Scientist: The target is a DUF1801 domain-containing protein from an unclassified Pedobacter, possibly just one domain of it.

Target sequence: MKTDLVEIFQTLKASLYSYQTRGYSVHRDSDTAYELYSEKNRMFNGKEITEFFFSGLYVEDGKVMLKFNATDFKPTDQDLVVFDDHTRGFVLANLDKKKQQDIATFVEIVHAHFKKNKWV

Starting minibinder sequence: SELLKQIDEILDYAVFLSGEEKKYYRKILKELAEEKGDDEDFREDIEHLRKHFKKEKKRAKKNGLSPAEIARLRSQMRDAVKMLQQ

In silico complex, binder last:
């Protein structure tokens, strides 16, 4: 079980890293923040809309926060922290291997949702 | 075909790979294209990979590549191809 915030952050960052080749670009990449946005351009009312939030990983207030864009998304299989109307995820003070695997599975589920909606 | 052209472009952009590594990946990707080329998801994955390594080649031309960056990019290519094989 990991209880060091740096270890938790780096472990979860590794779970997100492969998505850089799957249609997402890195917007923040520091010791305390890692953010992925979709690269896909979308047209809305004749205007091009870019940079659609996918996931963000943060070290904040003695915890690691992992956030996902959950717009139009209602996952039923996991206890998710509600950050706002459109943002769901995890707040972690420790990380075991089961949770790490569950998170990796959840990232893939969110990615599949993005593909279904053509957000990526 | 357009898909095979995109695969060749990916490997041209992969300036961090040896000639032998490019030959290895070209074989795998072309075999996958024969198997999965009609799958829209596969075609999108190839386009995402092409765009990513095009961007990385531009950055490499401007800034050069350190040994650490070469290792990172080689790992990215390996992981991406492994994902496509699933």
């Amino acid at each position: 079980m990991k209880t060091d915030l740096v270890e938790i952050f780096q472990t979860l960052k590794a779970s997100l890293y492969s998505y850089q080749t799957r249609g997402y670009s890195v917007h923040r990449d520091s010791d305390t923040a890692y953010e992925l946005y979709s690269e896909k351009n979308r047209m809305f009312n004749g205007k091009e809309i870019t940079e659609f939030f996918f996931s963000g990983l943060y070290v904040e207030d003695g915890k690691v926060m992992l956030k996902f864009n959950a717009t139009d998304f209602k996952p039923t299989d996991q206890d998710l922290v509600v950050f706002d109307d459109h943002t769901r995820g995890f707040v972690l003070a420790n990380l075991d291997k089961k949770k790490q695997q569950d998170i990796a599975t959840f990232v893939e589920i969110v990615h599949a949702h993005f593909k279904k909606n053509k957000w990526v | 075909s357009e898909l095979l052209k995109q695969i060749d472009e990916i490997l041209d952009y992969a300036v961090f790979l040896s000639g032998e590594e490019k030959k290895y990946y070209r074989k795998i990707l072309k075999e996958l294209a024969e198997e999965k080329g009609d799958d829209e998801d596969f075609r999108e994955d190839i386009e995402h990979l092409r765009k990513h390594f095009k961007k990385e080649k531009k950055r490499a031309k401007k800034n050069g590549l350190s040994p650490a960056e070469i290792a990172r990019l080689r790992s990215q290519m390996r992981d991406a191809v492994k994902m496509l094989q699933q």

Colleague: All the structures and binding effects we discuss are predicted by a model, and none is an experimental finding.

Scientist: What does D45F, in the binder's third helix, do?

Colleague: It underperforms badly in silico. Asp45 only grazes the target's Lys115, yet with phenylalanine there the model finds no reliable arrangement of the complex. A bulky ring may not fit, or the negative charge near that lysine may matter more than the light contact suggests.

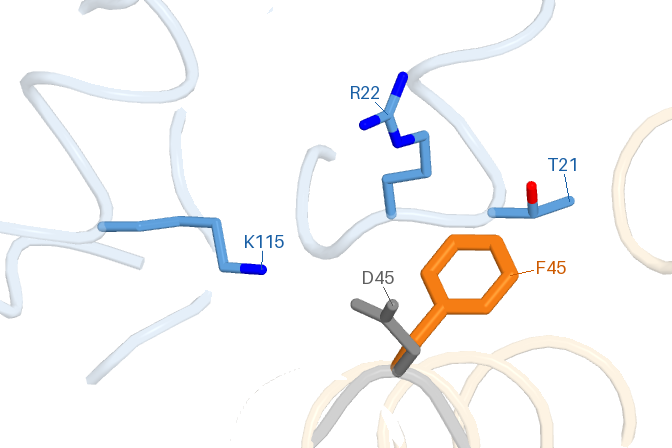
D45F overlaid on the earlier pose, with the old side chain gray, the new one orange, and target residues Thr21, Arg22 and Lys115 blue. Dashes in these pictures mark polar contacts in a single prediction; the text goes by what most predictions agree on, which may be fewer bonds.

Scientist: And E40Q, in the same helix?

Colleague: It ties with the starting design by the score. Glu40 brushes the target's Lys118, and the neutral glutamine makes no lasting contact. That charge seems dispensable, and the start remains the incumbent.

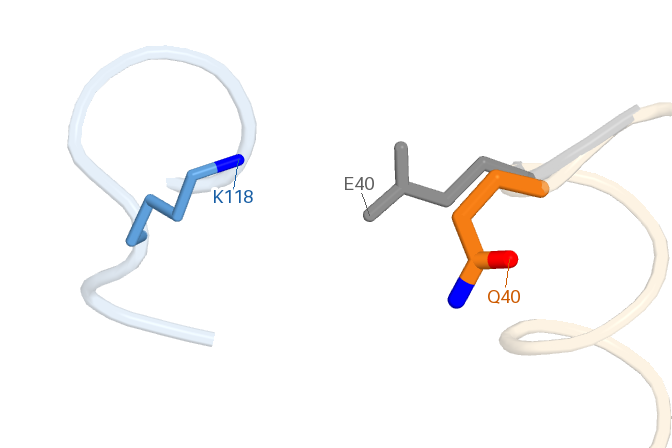
E40Q beside the target's Lys118.

Scientist: What about H52L in helix 3 together with Q76L in helix 4?

Colleague: The pair is predicted to diminish binding sharply. His52 hydrogen-bonds to the backbone of the target's Gln20 and rests against Gln20 and Thr21. The binder's Gln76 also hydrogen-bonds to Gln20, while lying against the target's Tyr17 and Thr21. Leucine side chains cannot make those bonds, which may be why no dependable pose emerges, but neither swap can be singled out.

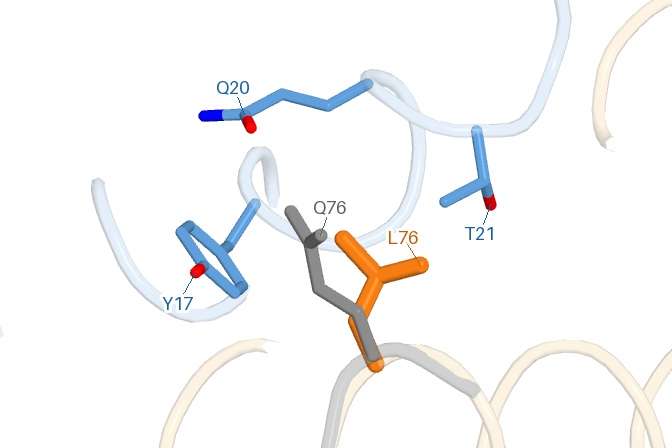
Q76L overlaid on the earlier pose, with target residues Tyr17, Gln20 and Thr21.

Scientist: How does D45V fare?

Colleague: This mutant is far inferior by the score. The light touch on the target's Lys115 gives way to an uncertain complex, as it does with phenylalanine. Valine is small, so bulk alone is an unlikely explanation. Both swaps replace an acid with a hydrophobic group, suggesting that the position needs its charge or polarity.

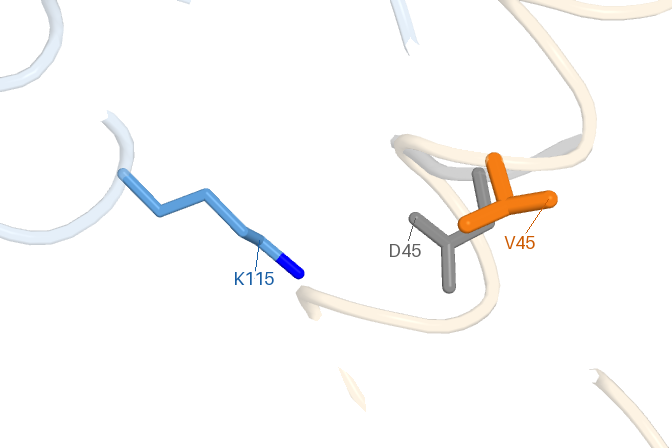
D45V overlaid on the earlier pose, near the target's Lys115.

Scientist: What happens with E9D, in helix 1?

Colleague: Predicted binding is essentially unchanged. The swap shortens the side chain and keeps its charge, and neither version engages the target. Glu9 stays.

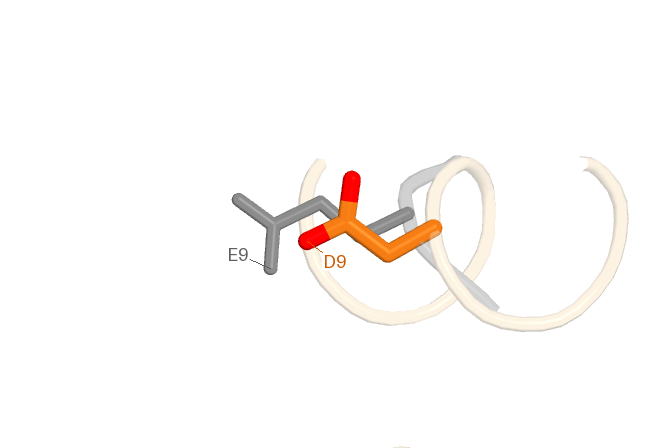
E9D, with no target residue near enough to show.

Scientist: And V15T, in a binder loop?

Colleague: It performs on a par with the incumbent in silico. Threonine keeps valine's branched shape and adds a hydroxyl, but neither has a regular partner on the target. The swap isn't kept.

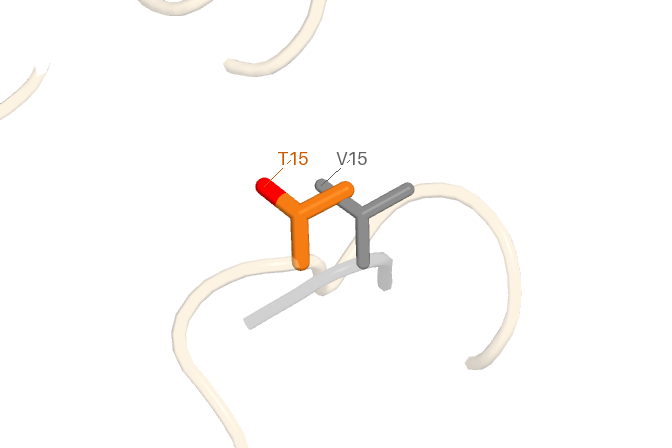
V15T, with no target residue within drawing range.

Scientist: What does H52S do?

Colleague: It is predicted to diminish binding greatly, and the binder can no longer be placed with confidence. Serine can form hydrogen bonds, but it is probably too short to reach the backbone of the target's Gln20 or to cover Thr21 as the histidine ring does. This time the loss belongs to position 52 alone.

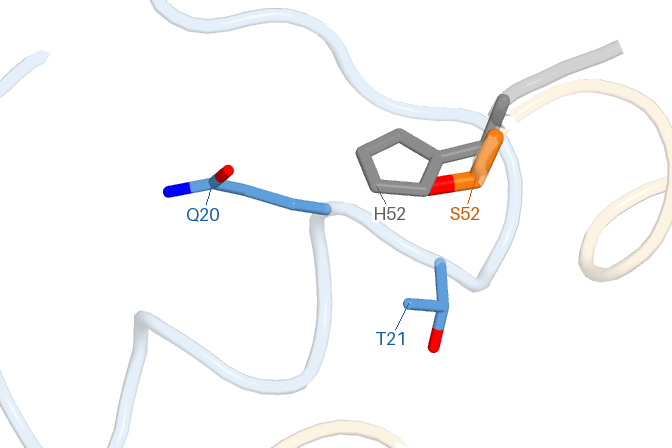
H52S with the target's Gln20 and Thr21.

Scientist: How about K55R in helix 3 with S75A in helix 4?

Colleague: That mutant outperforms the incumbent in silico and takes its place, so both swaps carry forward. Lys55 forms a salt bridge with the target's Glu39, and Arg55 preserves it. Position 75 makes no sustained contact before or after. Arginine's broad charged tip may pair better with the carboxylate, and alanine may steady the helix, but the credit can't be divided.

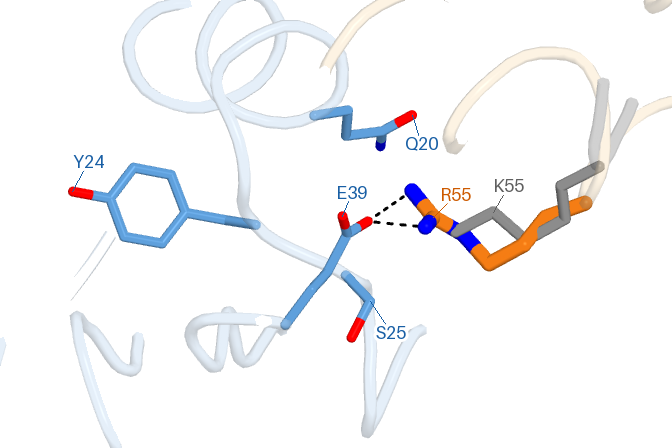
K55R with target residues Gln20, Tyr24, Ser25 and Glu39.

Scientist: What comes of H48W plus E56L, both in helix 3?

Colleague: They underperform by a wide margin in silico. His48 hydrogen-bonds to the backbone of the target's Arg22 and sits against Arg22, Gly23 and Val120, whereas the binder's Glu56 just skims the target's Gln20. The mutant has no trustworthy pose. Tryptophan could be too large for that stretch of loop, though losing the acid at 56 may also contribute.

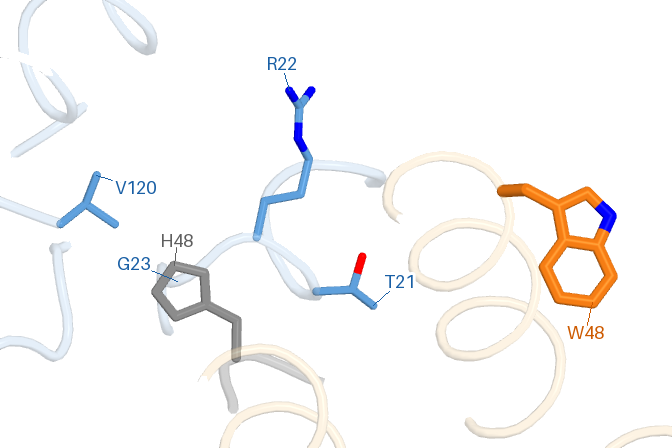
H48W overlaid on the earlier pose, with target residues Thr21, Arg22, Gly23 and Val120.

Scientist: And Y24Q, in the binder's second helix?

Colleague: The score is about level. Neither the tyrosine nor the glutamine has a persistent contact with the target, so the interface apparently doesn't need this ring. The incumbent stands.

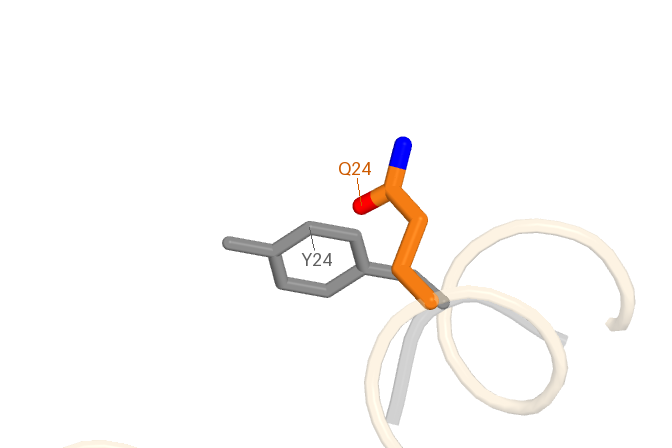
The binder's Y24Q, with no target residue close enough to appear.

Scientist: What about L49Y, in helix 3?

Colleague: Predicted binding diminishes steeply. Leu49 nestles against the target's Thr21, and with tyrosine the model can't settle on a convincing complex. The longer, rigid ring may be more than the space beside that threonine can hold.

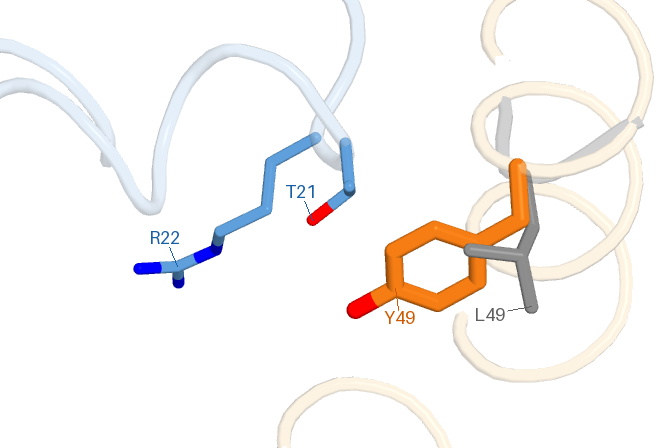
L49Y overlaid on the earlier pose, with the target's Thr21 and Arg22.

Scientist: How do E56D and Q76I do together?

Colleague: They are markedly inferior by the score, with no reliable placement on the target. In the incumbent, Glu56 grazes the target's Gln20, while Gln76 hydrogen-bonds to it and leans on Thr21. Isoleucine cannot supply that bond and suits a helix less well. That makes it a plausible cause, but shortening the acid at 56 isn't ruled out.

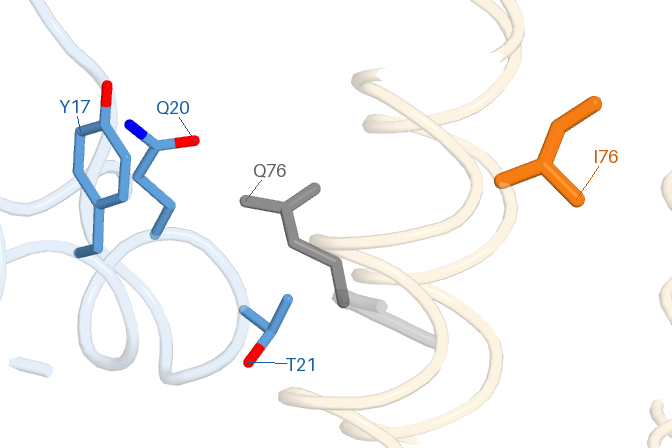
Q76I overlaid on the earlier pose, with target residues Tyr17, Gln20 and Thr21.

Scientist: What does H52Q do?

Colleague: It underperforms the incumbent in silico. The binder adopts a different pose, in which Gln52 has no stable contact with the target. Histidine's bond to the target's Gln20 backbone is gone, as is its packing against Gln20 and Thr21. Since neither serine nor glutamine can stand in, I infer that the ring's shape matters along with its hydrogen bonding.

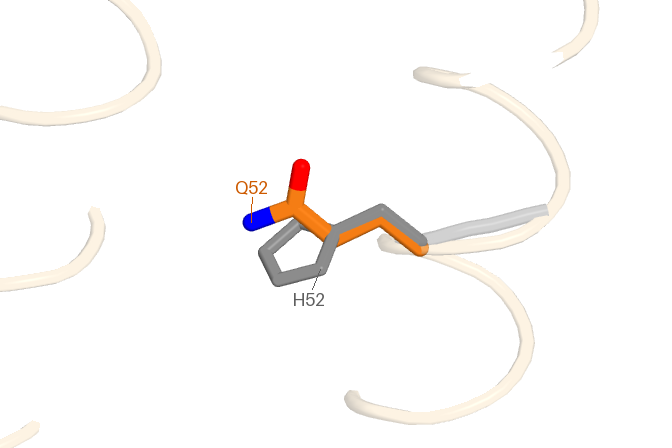
H52Q, with the old binder overlaid on the new pose and no target residue near enough to draw.

Scientist: And L49Y combined with E56L?

Colleague: The combination is predicted to diminish binding heavily. Leu49's packing on the target's Thr21 and Glu56's faint contact with Gln20 give way to an unresolved pose. L49Y does that by itself, so we learn only that E56L doesn't rescue it.

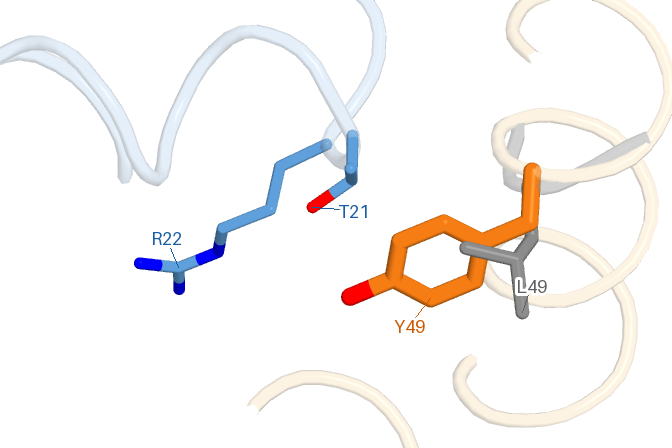
L49Y from the double mutant overlaid on the earlier pose, beside the target's Thr21 and Arg22.

Scientist: What happens with L49K?

Colleague: By the score, it is inferior to the incumbent. Like leucine, lysine lies against the target's Thr21, and it even adds a hydrogen bond to that residue's backbone. The cost of confining a flexible, charged side chain near the target's Arg22 may outweigh the bond. Together with the tyrosine result, this suggests a preference for something compact and nonpolar.

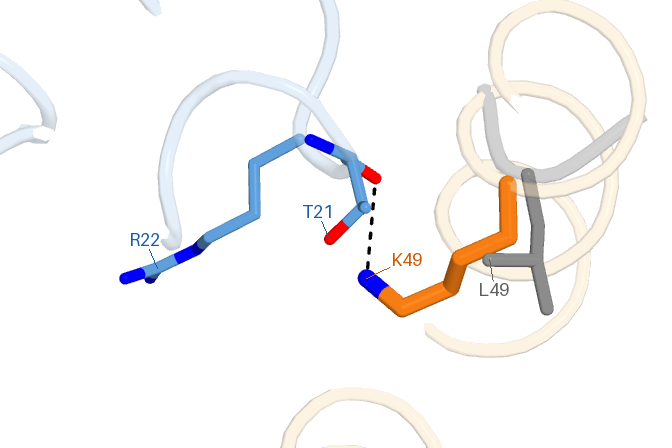
L49K with the target's Thr21 and Arg22.

Scientist: How about A80L, in helix 4?

Colleague: It underperforms severely in silico. Ala80 sits against the target's Thr21, and leucine leaves the docking uncertain. Where a lone methyl group already reaches the target, a larger side chain probably pushes the surfaces apart.

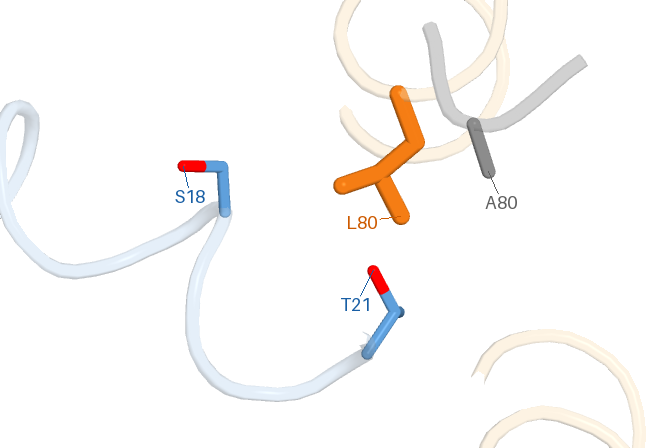
A80L overlaid on the earlier pose, with the target's Ser18 and Thr21.

Scientist: And M83R, further along that helix?

Colleague: It is predicted to boost binding, and it becomes the incumbent. Met83 rests on the target's Arg22. Arg83 keeps that packing and adds a hydrogen bond to the target's Thr21. This brings positive charges close together, but arginines can stack their flat tips, and the new bond may outweigh any repulsion.

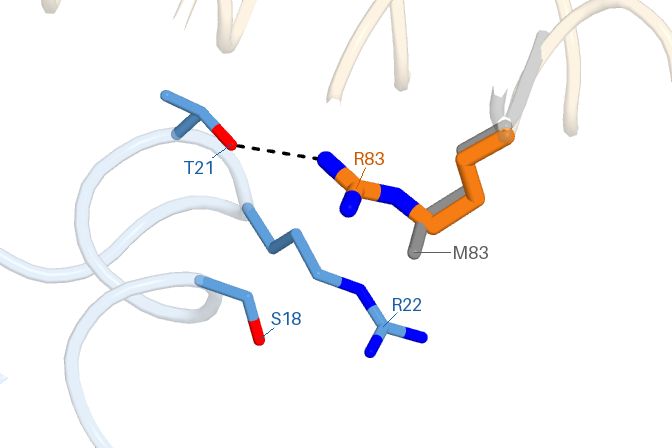
M83R with target residues Ser18, Thr21 and Arg22.

Scientist: What do D41E in helix 3 and R72E in helix 4 do together?

Colleague: The mutant is much inferior by the score. In the current incumbent, Asp41 only brushes the target's Lys115, and Arg72 the target's Gln20. Afterwards, Glu41 forms a salt bridge with Lys115 and Glu72 lies against the target's Tyr17. Those contacts look favorable, so they don't explain the drop. The charge reversal at 72 is a candidate, but the swaps aren't separated.

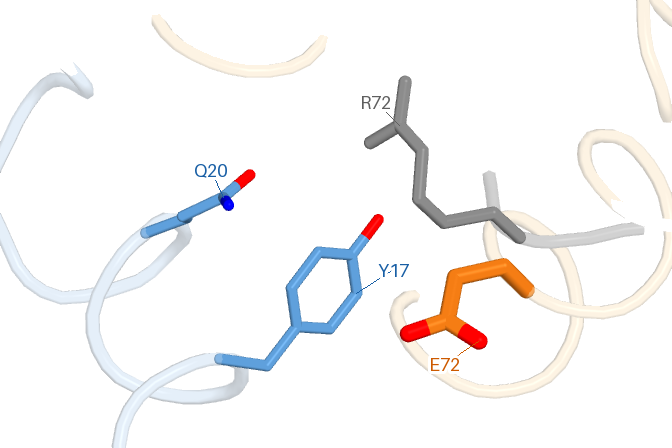
R72E with the target's Tyr17 and Gln20.

Scientist: What about L49I?

Colleague: It outperforms the incumbent in silico and is kept. Isoleucine makes lighter contact with the target's Thr21 than leucine does, but the surroundings shift. The binder's Phe53 now meets Thr21, Arg72 settles against the target's Tyr17, and Gln76 hydrogen-bonds to the Tyr17 backbone. Meanwhile His48 loses its packing on the target's Val120, and Gln76 its packing on Thr21. Isoleucine stays compact and nonpolar, unlike tyrosine or lysine, and its different branching may let the neighbors seat better.

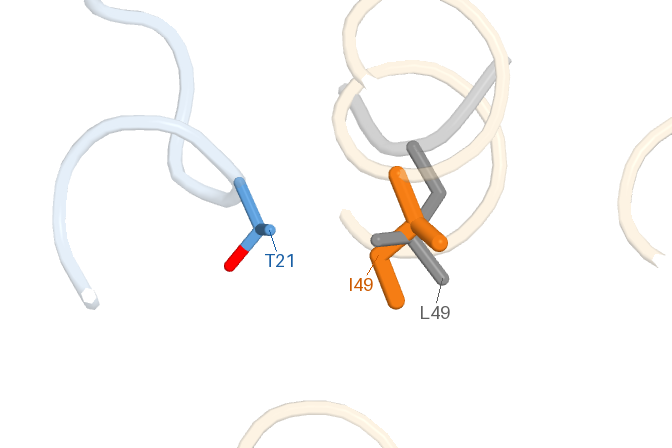
L49I beside the target's Thr21.

Scientist: Which design comes out best overall?

Colleague: The one carrying L49I, K55R, S75A and M83R. It is far superior to the start by the score, and its interface is predicted with confidence.

Final sequence: SELLKQIDEILDYAVFLSGEEKKYYRKILKELAEEKGDDEDFREDIEHIRKHFKREKKRAKKNGLSPAEIARLRAQMRDAVKRLQQ

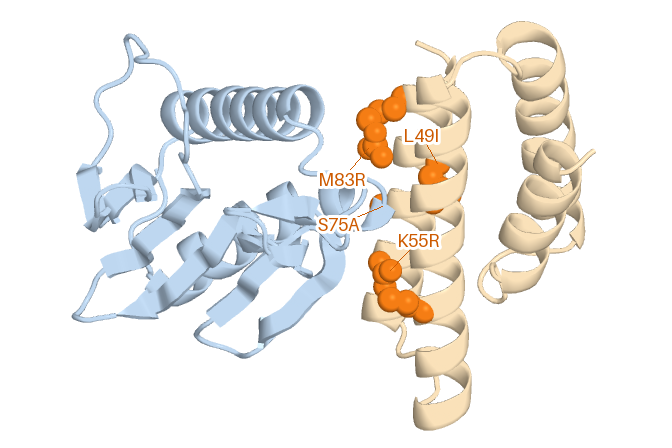
The whole final complex, with the target pale blue, the binder pale orange and the side chains that differ from the start as orange spheres.

Scientist: So what does this target want from a binder?

Colleague: The predictions favor helices 3 and 4 fitting closely around the target's stretch from Tyr17 to Gly23. In helix 3, His52 is the best-supported anchor, bonding to the target's Gln20 backbone and covering Gln20 and Thr21. His48 lies against the target's Arg22 and Gly23, Phe53 meets Thr21, and Arg55 pairs with the target's Glu39. Position 49 does best with a compact hydrophobic residue, isoleucine ahead of leucine.

In helix 4, the favored design uses long polar side chains. Arg72 and Gln76 both engage the target's Tyr17 and Gln20, and Arg83 lies against its Arg22. The Thr21 bond that Arg83 first brings is absent from the final model, so I wouldn't rely on it.

The predictions argue against extra bulk at binder positions 49 and 80, lysine at 49, replacing His52, and hydrophobic residues in place of Asp45. Tryptophan at 48, hydrophobic residues at 76 and an acid at 72 are also suspect, though each appears only alongside another swap. The swaps at 9, 15, 24 and 40 make little difference. Overall, the model favors side chains that fit the space around the target's Thr21 while preserving the hydrogen bonds to its Gln20.